# Varying a minibinder against an Hpt domain-containing protein

The target was an Hpt domain-containing protein from Rhodobacterales.

Target sequence: MAPTETYEQRVAATRKRFIEGMPERLQAVADALRETDGADPRETKARKVHRMLHDLAGNAAMLEYAEIEDRLRKGLRVAEDADESSAPLSTDDIRIIETALADARSVTEEI

Starting binder sequence: GIESFSKEELKFAMWPVGLHLQELFNEGKASKESVKESLDEIYDEESAKKFKEVLDVFYKKNGGDLKKVYHDLIDQMRKL

In silico complex, binder last:
């Protein structure tokens, strides 16, 4: 089997799975935003949301979905700031993240 | 360090290494060994050797933390 053909097929399959899985992954972040602060003693809500958005934006970046990445990074910025400051997500932070998720969903649906 | 690679060498290697890390993280299988095995399975010997050299440099730079390697690769690719 030629490596170039296998690689191209693998990339295409990964891009397709990413797009197909986006609604579920975006919903998982939205669900995390609605969790009660302190419900998990191992990880704050801000850290959880930061980690989820960072991984999702990274996946989009790696697969060259720049528009999806751009929308996600707007929410990632505020989640990262809260996490690094050991602060809870503010009402404004949550609103910004929710907007980013909705925008990412809209861009994904156009693909 | 990453300074020992030319810009062209980094562009050639960073995308395949990053993609394989992403896939293996998504499958819950990511390790230094599994990434190297994946590279060896898909690429010719010369290319896989270069990709593994780039992986090793990033691995050392990031203290053996593959999640940090993954995000460092993304950051570096944006600078190129």

All structures and binding effects here are model predictions, and experiments might show something different.

## Step 1: N26I

N26I made a far poorer predicted binder than the starting design, which remained the running best. N26, in the binder's first helix, had only grazed target N59, yet with isoleucine there the binder could not be placed reliably on the target. A branched, nonpolar side chain may be unwelcome beside that polar residue, but so faint a contact does not explain the size of the drop.

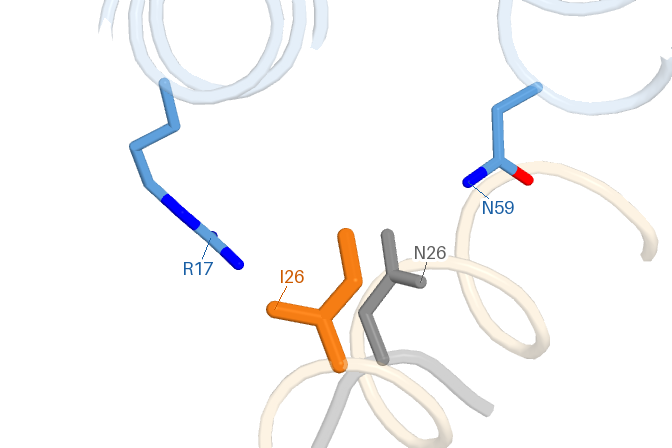
N26I beside target R17 and N59, with the old side chain in gray, the new one in orange and the target's residues in blue. In every panel, a dashed line is a polar contact in that particular model; some don't hold up in repeat predictions, and the text doesn't count them.

## Step 2: R78K

With R78K, predicted binding was about the same, and the mutation was set aside. R78, in the binder's fourth helix, formed a salt bridge with target E69 while lying near the positive charge of target R73. Lysine preserved both the attraction and the possible repulsion. Elsewhere, binder W15 lost contact with target V11.

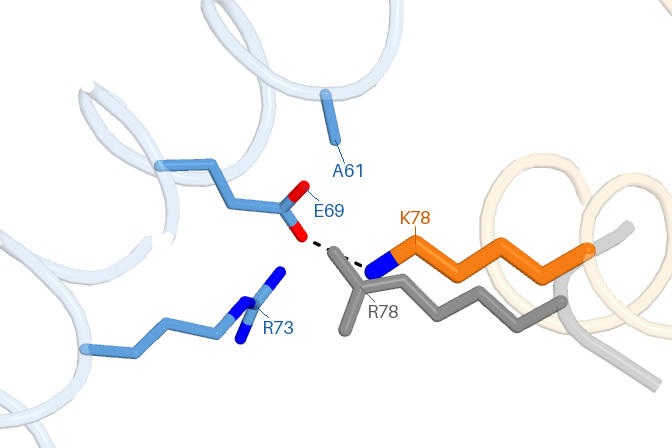
R78K, shown with target A61, E69 and R73.

## Step 3: R78H

R78H gave a far poorer predicted binder than the running best. The variant had no dependable bound structure, so its contacts could not be read. Histidine is shorter than arginine and mostly uncharged at neutral pH, which suggests that it could not replace the salt bridge to target E69.

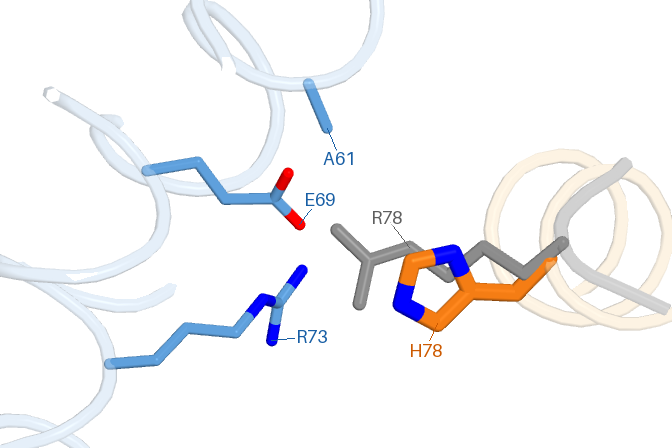
R78H laid onto the earlier design's pose, near target A61, E69 and R73.

## Step 4: E23N

The E23N variant was a much poorer predicted binder and was dropped. From the first helix, binder E23 had made a hydrogen bond to target T14 and a salt bridge with target R17. With asparagine, the binder's placement became uncertain. Asparagine can still form hydrogen bonds, but it has less reach and no negative charge, both probably useful against this basic patch.

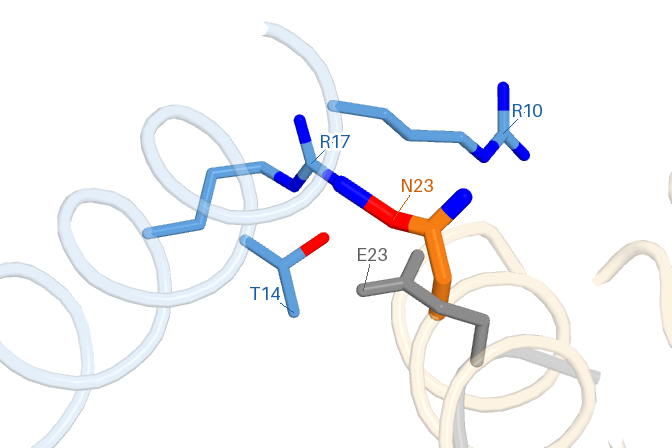
E23N and the surrounding target residues R10, T14 and R17.

## Step 5: H71T

H71T produced a far poorer predicted binder, leaving the running best unchanged. In the fourth helix, binder H71 had rested against target H54 and hydrogen-bonded to both H54 and D55. No trustworthy complex emerged for threonine. Its short, branched side chain was probably a poor substitute for a ring that offers a flat face together with hydrogen-bonding nitrogens.

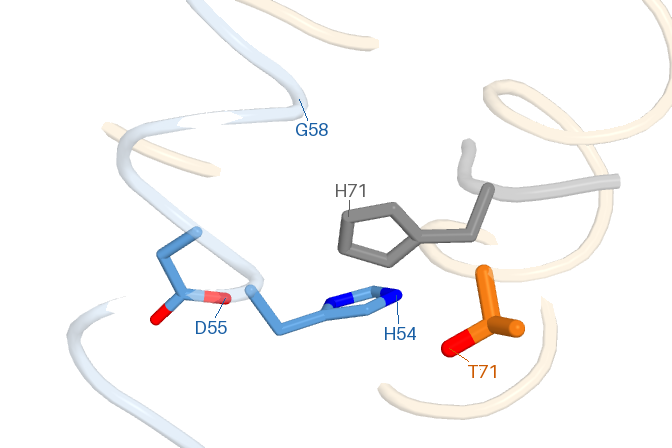
A close view of H71T with target H54, D55 and G58.

## Step 6: W15N

W15N made the design a poorer predicted binder and was not kept. Binder W15, in the first helix, had lain against target Y7, V11 and E64 and donated a hydrogen bond to the backbone of target M62. The asparagine variant had no clear binding mode. A small, neutral amide may simply have been too short to engage the surface that tryptophan covered.

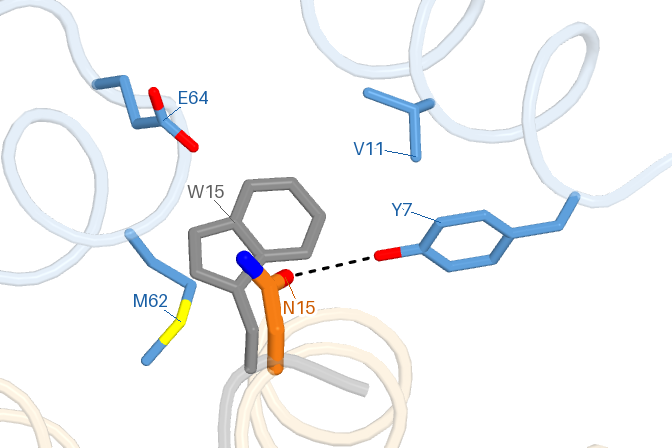
W15N among target Y7, V11, M62 and E64.

## Step 7: M77F

A poorer predicted binder came from M77F, so methionine stayed. Binder M77, in the fourth helix, had touched target M62, a residue also contacted by binder Q22, Y70 and I74. With phenylalanine, the modelled complex was too uncertain to interpret. Both side chains are hydrophobic, so the difficulty may have been shape: a rigid ring adapts to close neighbors less easily than flexible methionine does.

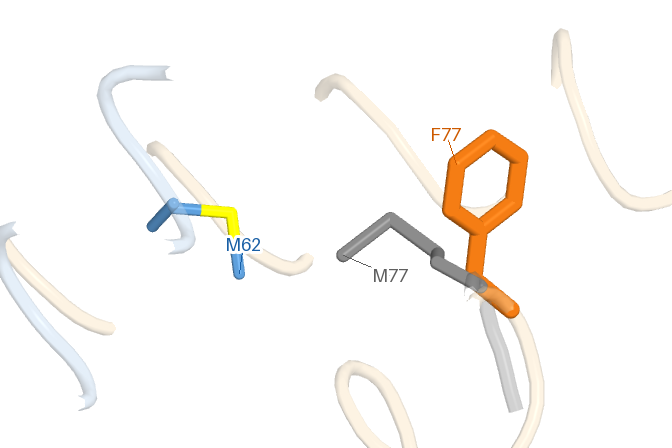
M77F laid onto the earlier design's pose, next to target M62.

## Step 8: W15K

W15K gave a better predicted binder and became the running best. Lysine gave up tryptophan's contacts with target Y7 and V11 and its hydrogen bond to the M62 backbone. Instead, it lay against target M62 and formed a salt bridge with target E64. Meanwhile, binder H20 gained packing and a hydrogen bond with target R10, and binder I42 lost touch with that arginine.

Lysine carries a positive charge at the end of a long, nonpolar stem. That plausibly suited a methionine close to a glutamate, and it was a combination that asparagine had lacked.

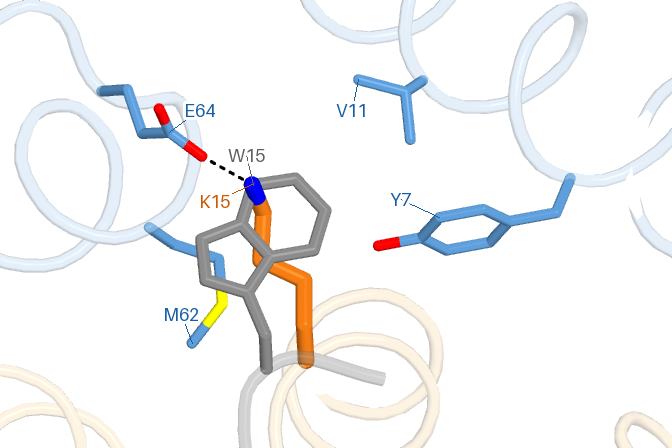
W15K, shown with target Y7, V11, M62 and E64.

## Step 9: H71Y

Against the new running best, H71Y was a far poorer predicted binder and was discarded. Histidine had packed against target H54 and hydrogen-bonded to it. Tyrosine kept the packing, with its hydrogen bond going to the H54 backbone. Binder Y70 lost its hydrogen bond to the backbone of target N59, and binder H20 lost its bond to target R10, although binder I42 regained contact with R10.

The larger ring may have nudged the binder out of position. Together with H71T, this suggested a site suited to histidine's particular size and bonding geometry.

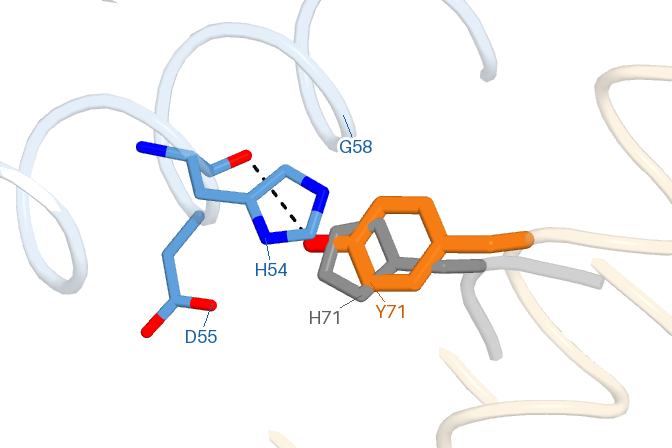
H71Y beside target H54, D55 and G58.

## Step 10: E23G

E23G left a much poorer predicted binder and was not carried forward. In the running best, binder E23 formed salt bridges with target R10 and R17, and it both touched and hydrogen-bonded to target T14. The glycine variant could not be positioned with any certainty. Like asparagine, glycine removed the charge that probably anchored this region, and it may also have loosened the first helix.

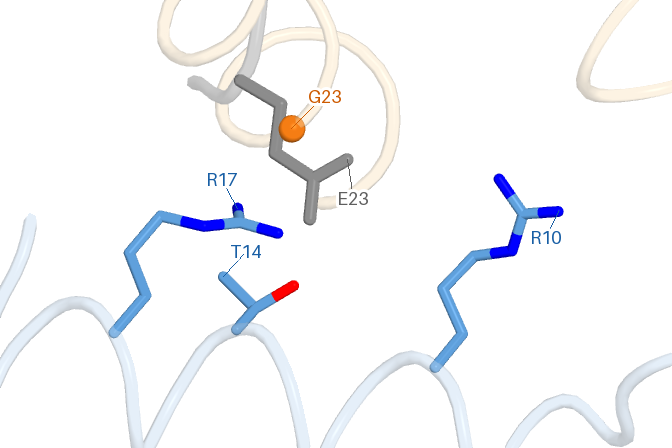
A close view of E23G with target R10, T14 and R17.

## Step 11: Q22N

The Q22N design was a far poorer predicted binder, so glutamine was retained. Binder Q22, in the first helix, had hydrogen-bonded to target N59 and nestled against N59 and M62. Asparagine, one methylene shorter, kept the hydrogen bond but lost the packing.

In the fourth helix, binder Y70 lost its hydrogen bonds to the backbone of target G58 and N59, and binder H71 lost its bond to target H54. Binder I42 picked up contact with target R10. Glutamine's extra length may therefore have helped seat both the first and fourth helices.

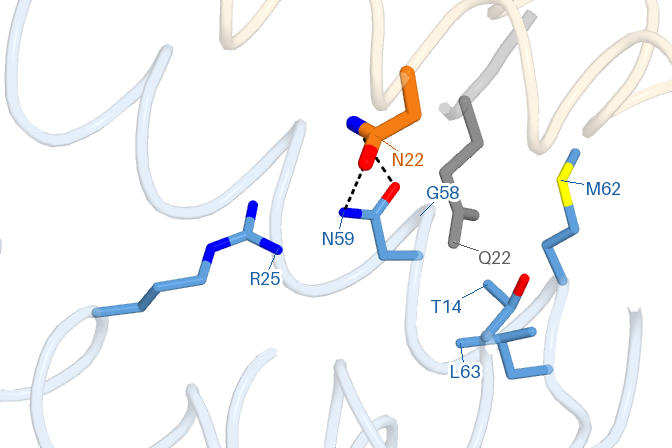
Q22N with nearby target residues, including G58, N59, M62 and L63.

## Step 12: R78H

R78H, now in the design carrying W15K, made a poorer predicted binder and was again left out. Histidine formed a hydrogen bond to target E69 where arginine had formed a salt bridge, and binder H20 lost its hold on target R10. The like-charge pairing with target R73 disappeared too, but any relief apparently did not make up for these losses.

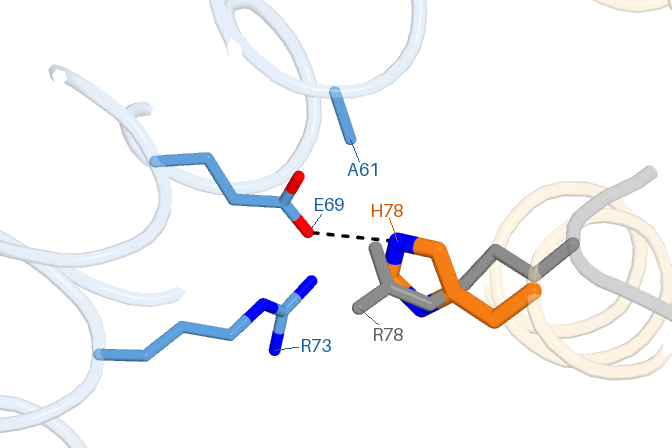
R78H alongside target A61, E69 and R73.

## Step 13: P16N

P16N yielded a comparable predicted binder, and the running best stayed as it was. In the first helix, both proline and asparagine touched target Y7. Binder F12 gained contact with Y7 while binder Y43 lost it, and binder Q22 reached target L63 while losing its hydrogen bond to target N59. These gains and losses may have roughly cancelled.

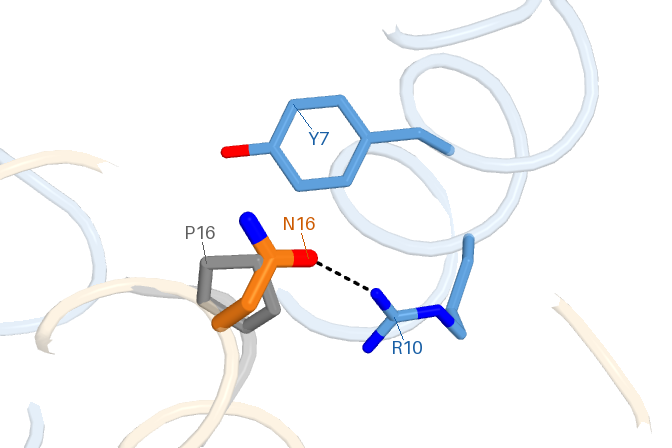
P16N near target Y7 and R10.

## Step 14: K15R

K15R was a poorer predicted binder than the running best, which kept its lysine. Arginine preserved the contact with target M62 and the salt bridge with target E64, adding a hydrogen bond to the M62 backbone and packing against E64. Farther along the helix, however, target R10 lost its hydrogen bond with binder H20 and its salt bridge with binder E23. Accommodating the bulkier side chain may have cost more around R10 than it gained locally.

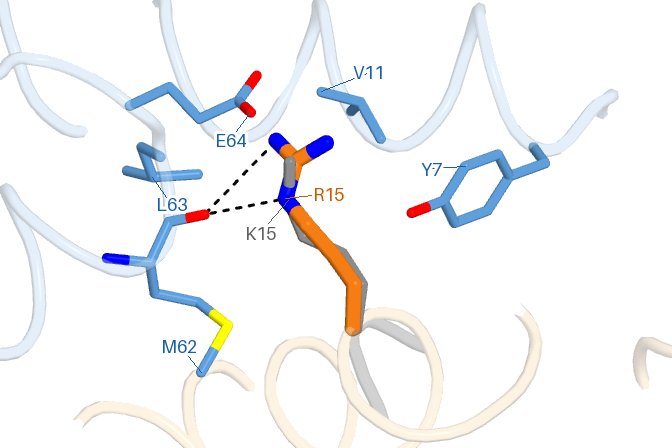
K15R among target Y7, V11, M62, L63 and E64.

## Step 15: R78K

Added to W15K, R78K made a better predicted binder and joined the running best. Like arginine, lysine formed a salt bridge with target E69 and sat near target R73. The only other change was the loss of binder H20's hydrogen bond to target R10, so the contacts do not explain the gain. The same mutation had been neutral in step 2, a reminder that an outcome need not transfer between sequence backgrounds.

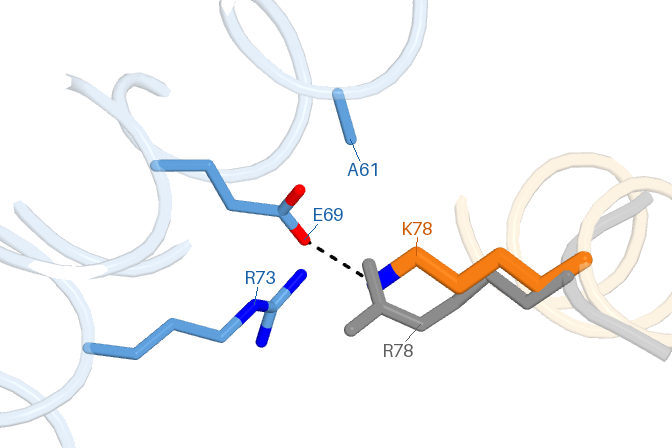
A close view of R78K with target A61, E69 and R73.

## Step 16: P16N

On top of W15K/R78K, P16N gave a better predicted binder and was carried forward. Asparagine maintained proline's contact with target Y7, and binder F12 again came to rest against that tyrosine, this time without the losses seen in step 13.

Proline lacks a backbone NH and can distort a helix, so replacing it may have let F12 settle closer to the target. That benefit perhaps showed only when the rest of the interface held.

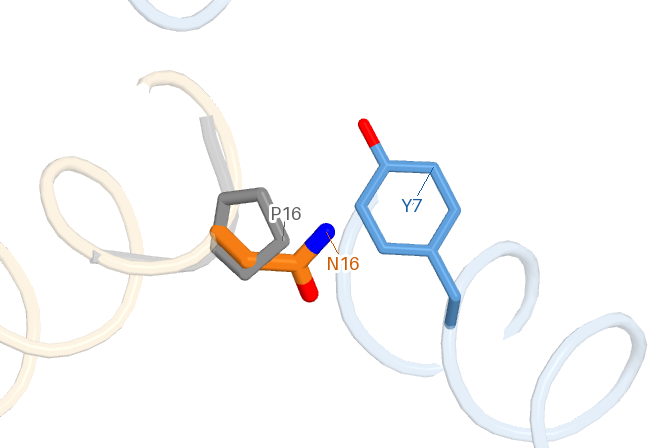
P16N next to target Y7.

## Step 17: K15V

K15V turned the running best into a far poorer predicted binder and was rejected. Binder K15 had lain along target M62 and paired with target E64, whereas the valine variant gave no reliable picture of the complex. Valine is short and uncharged, as asparagine is, so it probably could not span this site. Its branching near the backbone is also unfavorable in a helix.

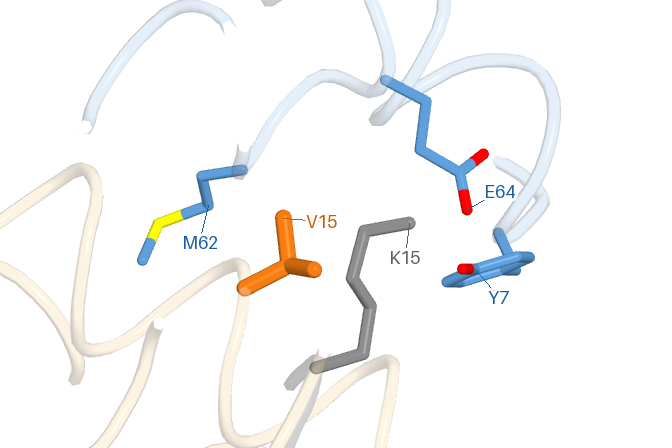
K15V beside target Y7, M62 and E64.

## Step 18: H20T

With H20T, the design was a better predicted binder and became the running best. In the first helix, binder H20 had been leaning on target R10 without a hydrogen bond, and threonine formed one. Binder F12 also gained contacts with target P3 and T4, and binder K15 with target Y7. The smaller polar side chain may have engaged the arginine while letting the helix lie closer to the target's N-terminal end.

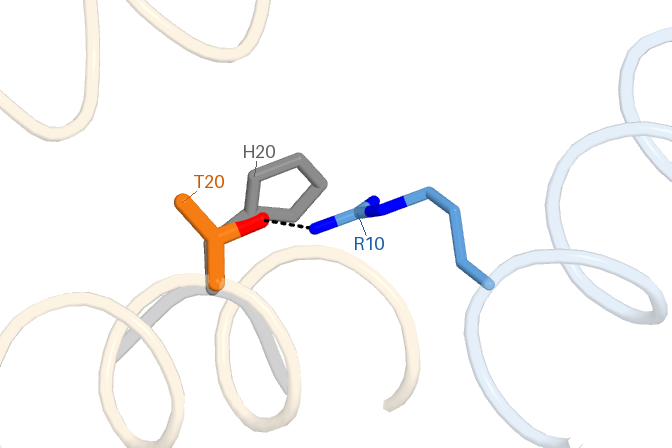
H20T, shown with target R10.

## The resulting design

The best design overall carried W15K/P16N/H20T/R78K. It was a far better predicted binder than the starting design, and its interface was modelled with confidence.

Final binder sequence: GIESFSKEELKFAMKNVGLTLQELFNEGKASKESVKESLDEIYDEESAKKFKEVLDVFYKKNGGDLKKVYHDLIDQMKKL

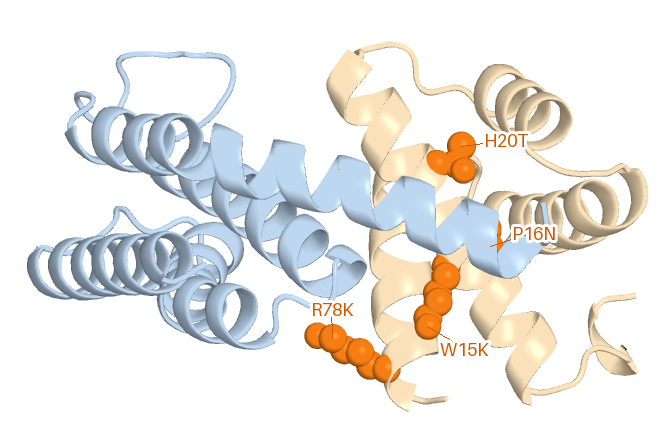
The whole final complex, with the target in pale blue, the binder in pale orange and the side chains that differ from the start as orange spheres.

## What this target wants from a binder

Along the binder's first helix, the predictions favored polar partners for target R10. In the final model, binder N16 and T20 hydrogen-bonded to it, as did Y43 from a loop, while binder E23 supplied a salt bridge and also bonded to target T14. Binder F12 and L19 provided nonpolar cover around target Y7, though neither was varied. At binder position 15, the preference was for a long, slender, positive side chain reaching past target M62 to E64, with lysine ahead of both tryptophan and arginine.

Around target G58, N59 and M62, the models favored keeping glutamine at binder position 22 and flexible methionine at 77, alongside the unvaried Y70 and I74. Elsewhere on the fourth helix, they favored histidine at 71 against target H54 and a positive charge at 78 for target E69, with lysine matching or bettering arginine. Binder K67, also unvaried, paired with target D55.

The predictions argued against removing the charge from binder E23, shortening Q22, or using short neutral residues at position 15. They also disfavored isoleucine at 26, threonine or tyrosine at 71, phenylalanine at 77 and histidine at 78. Reach and shape seemed to matter along with chemical class, since even the conservative mutations Q22N and K15R weakened predicted binding.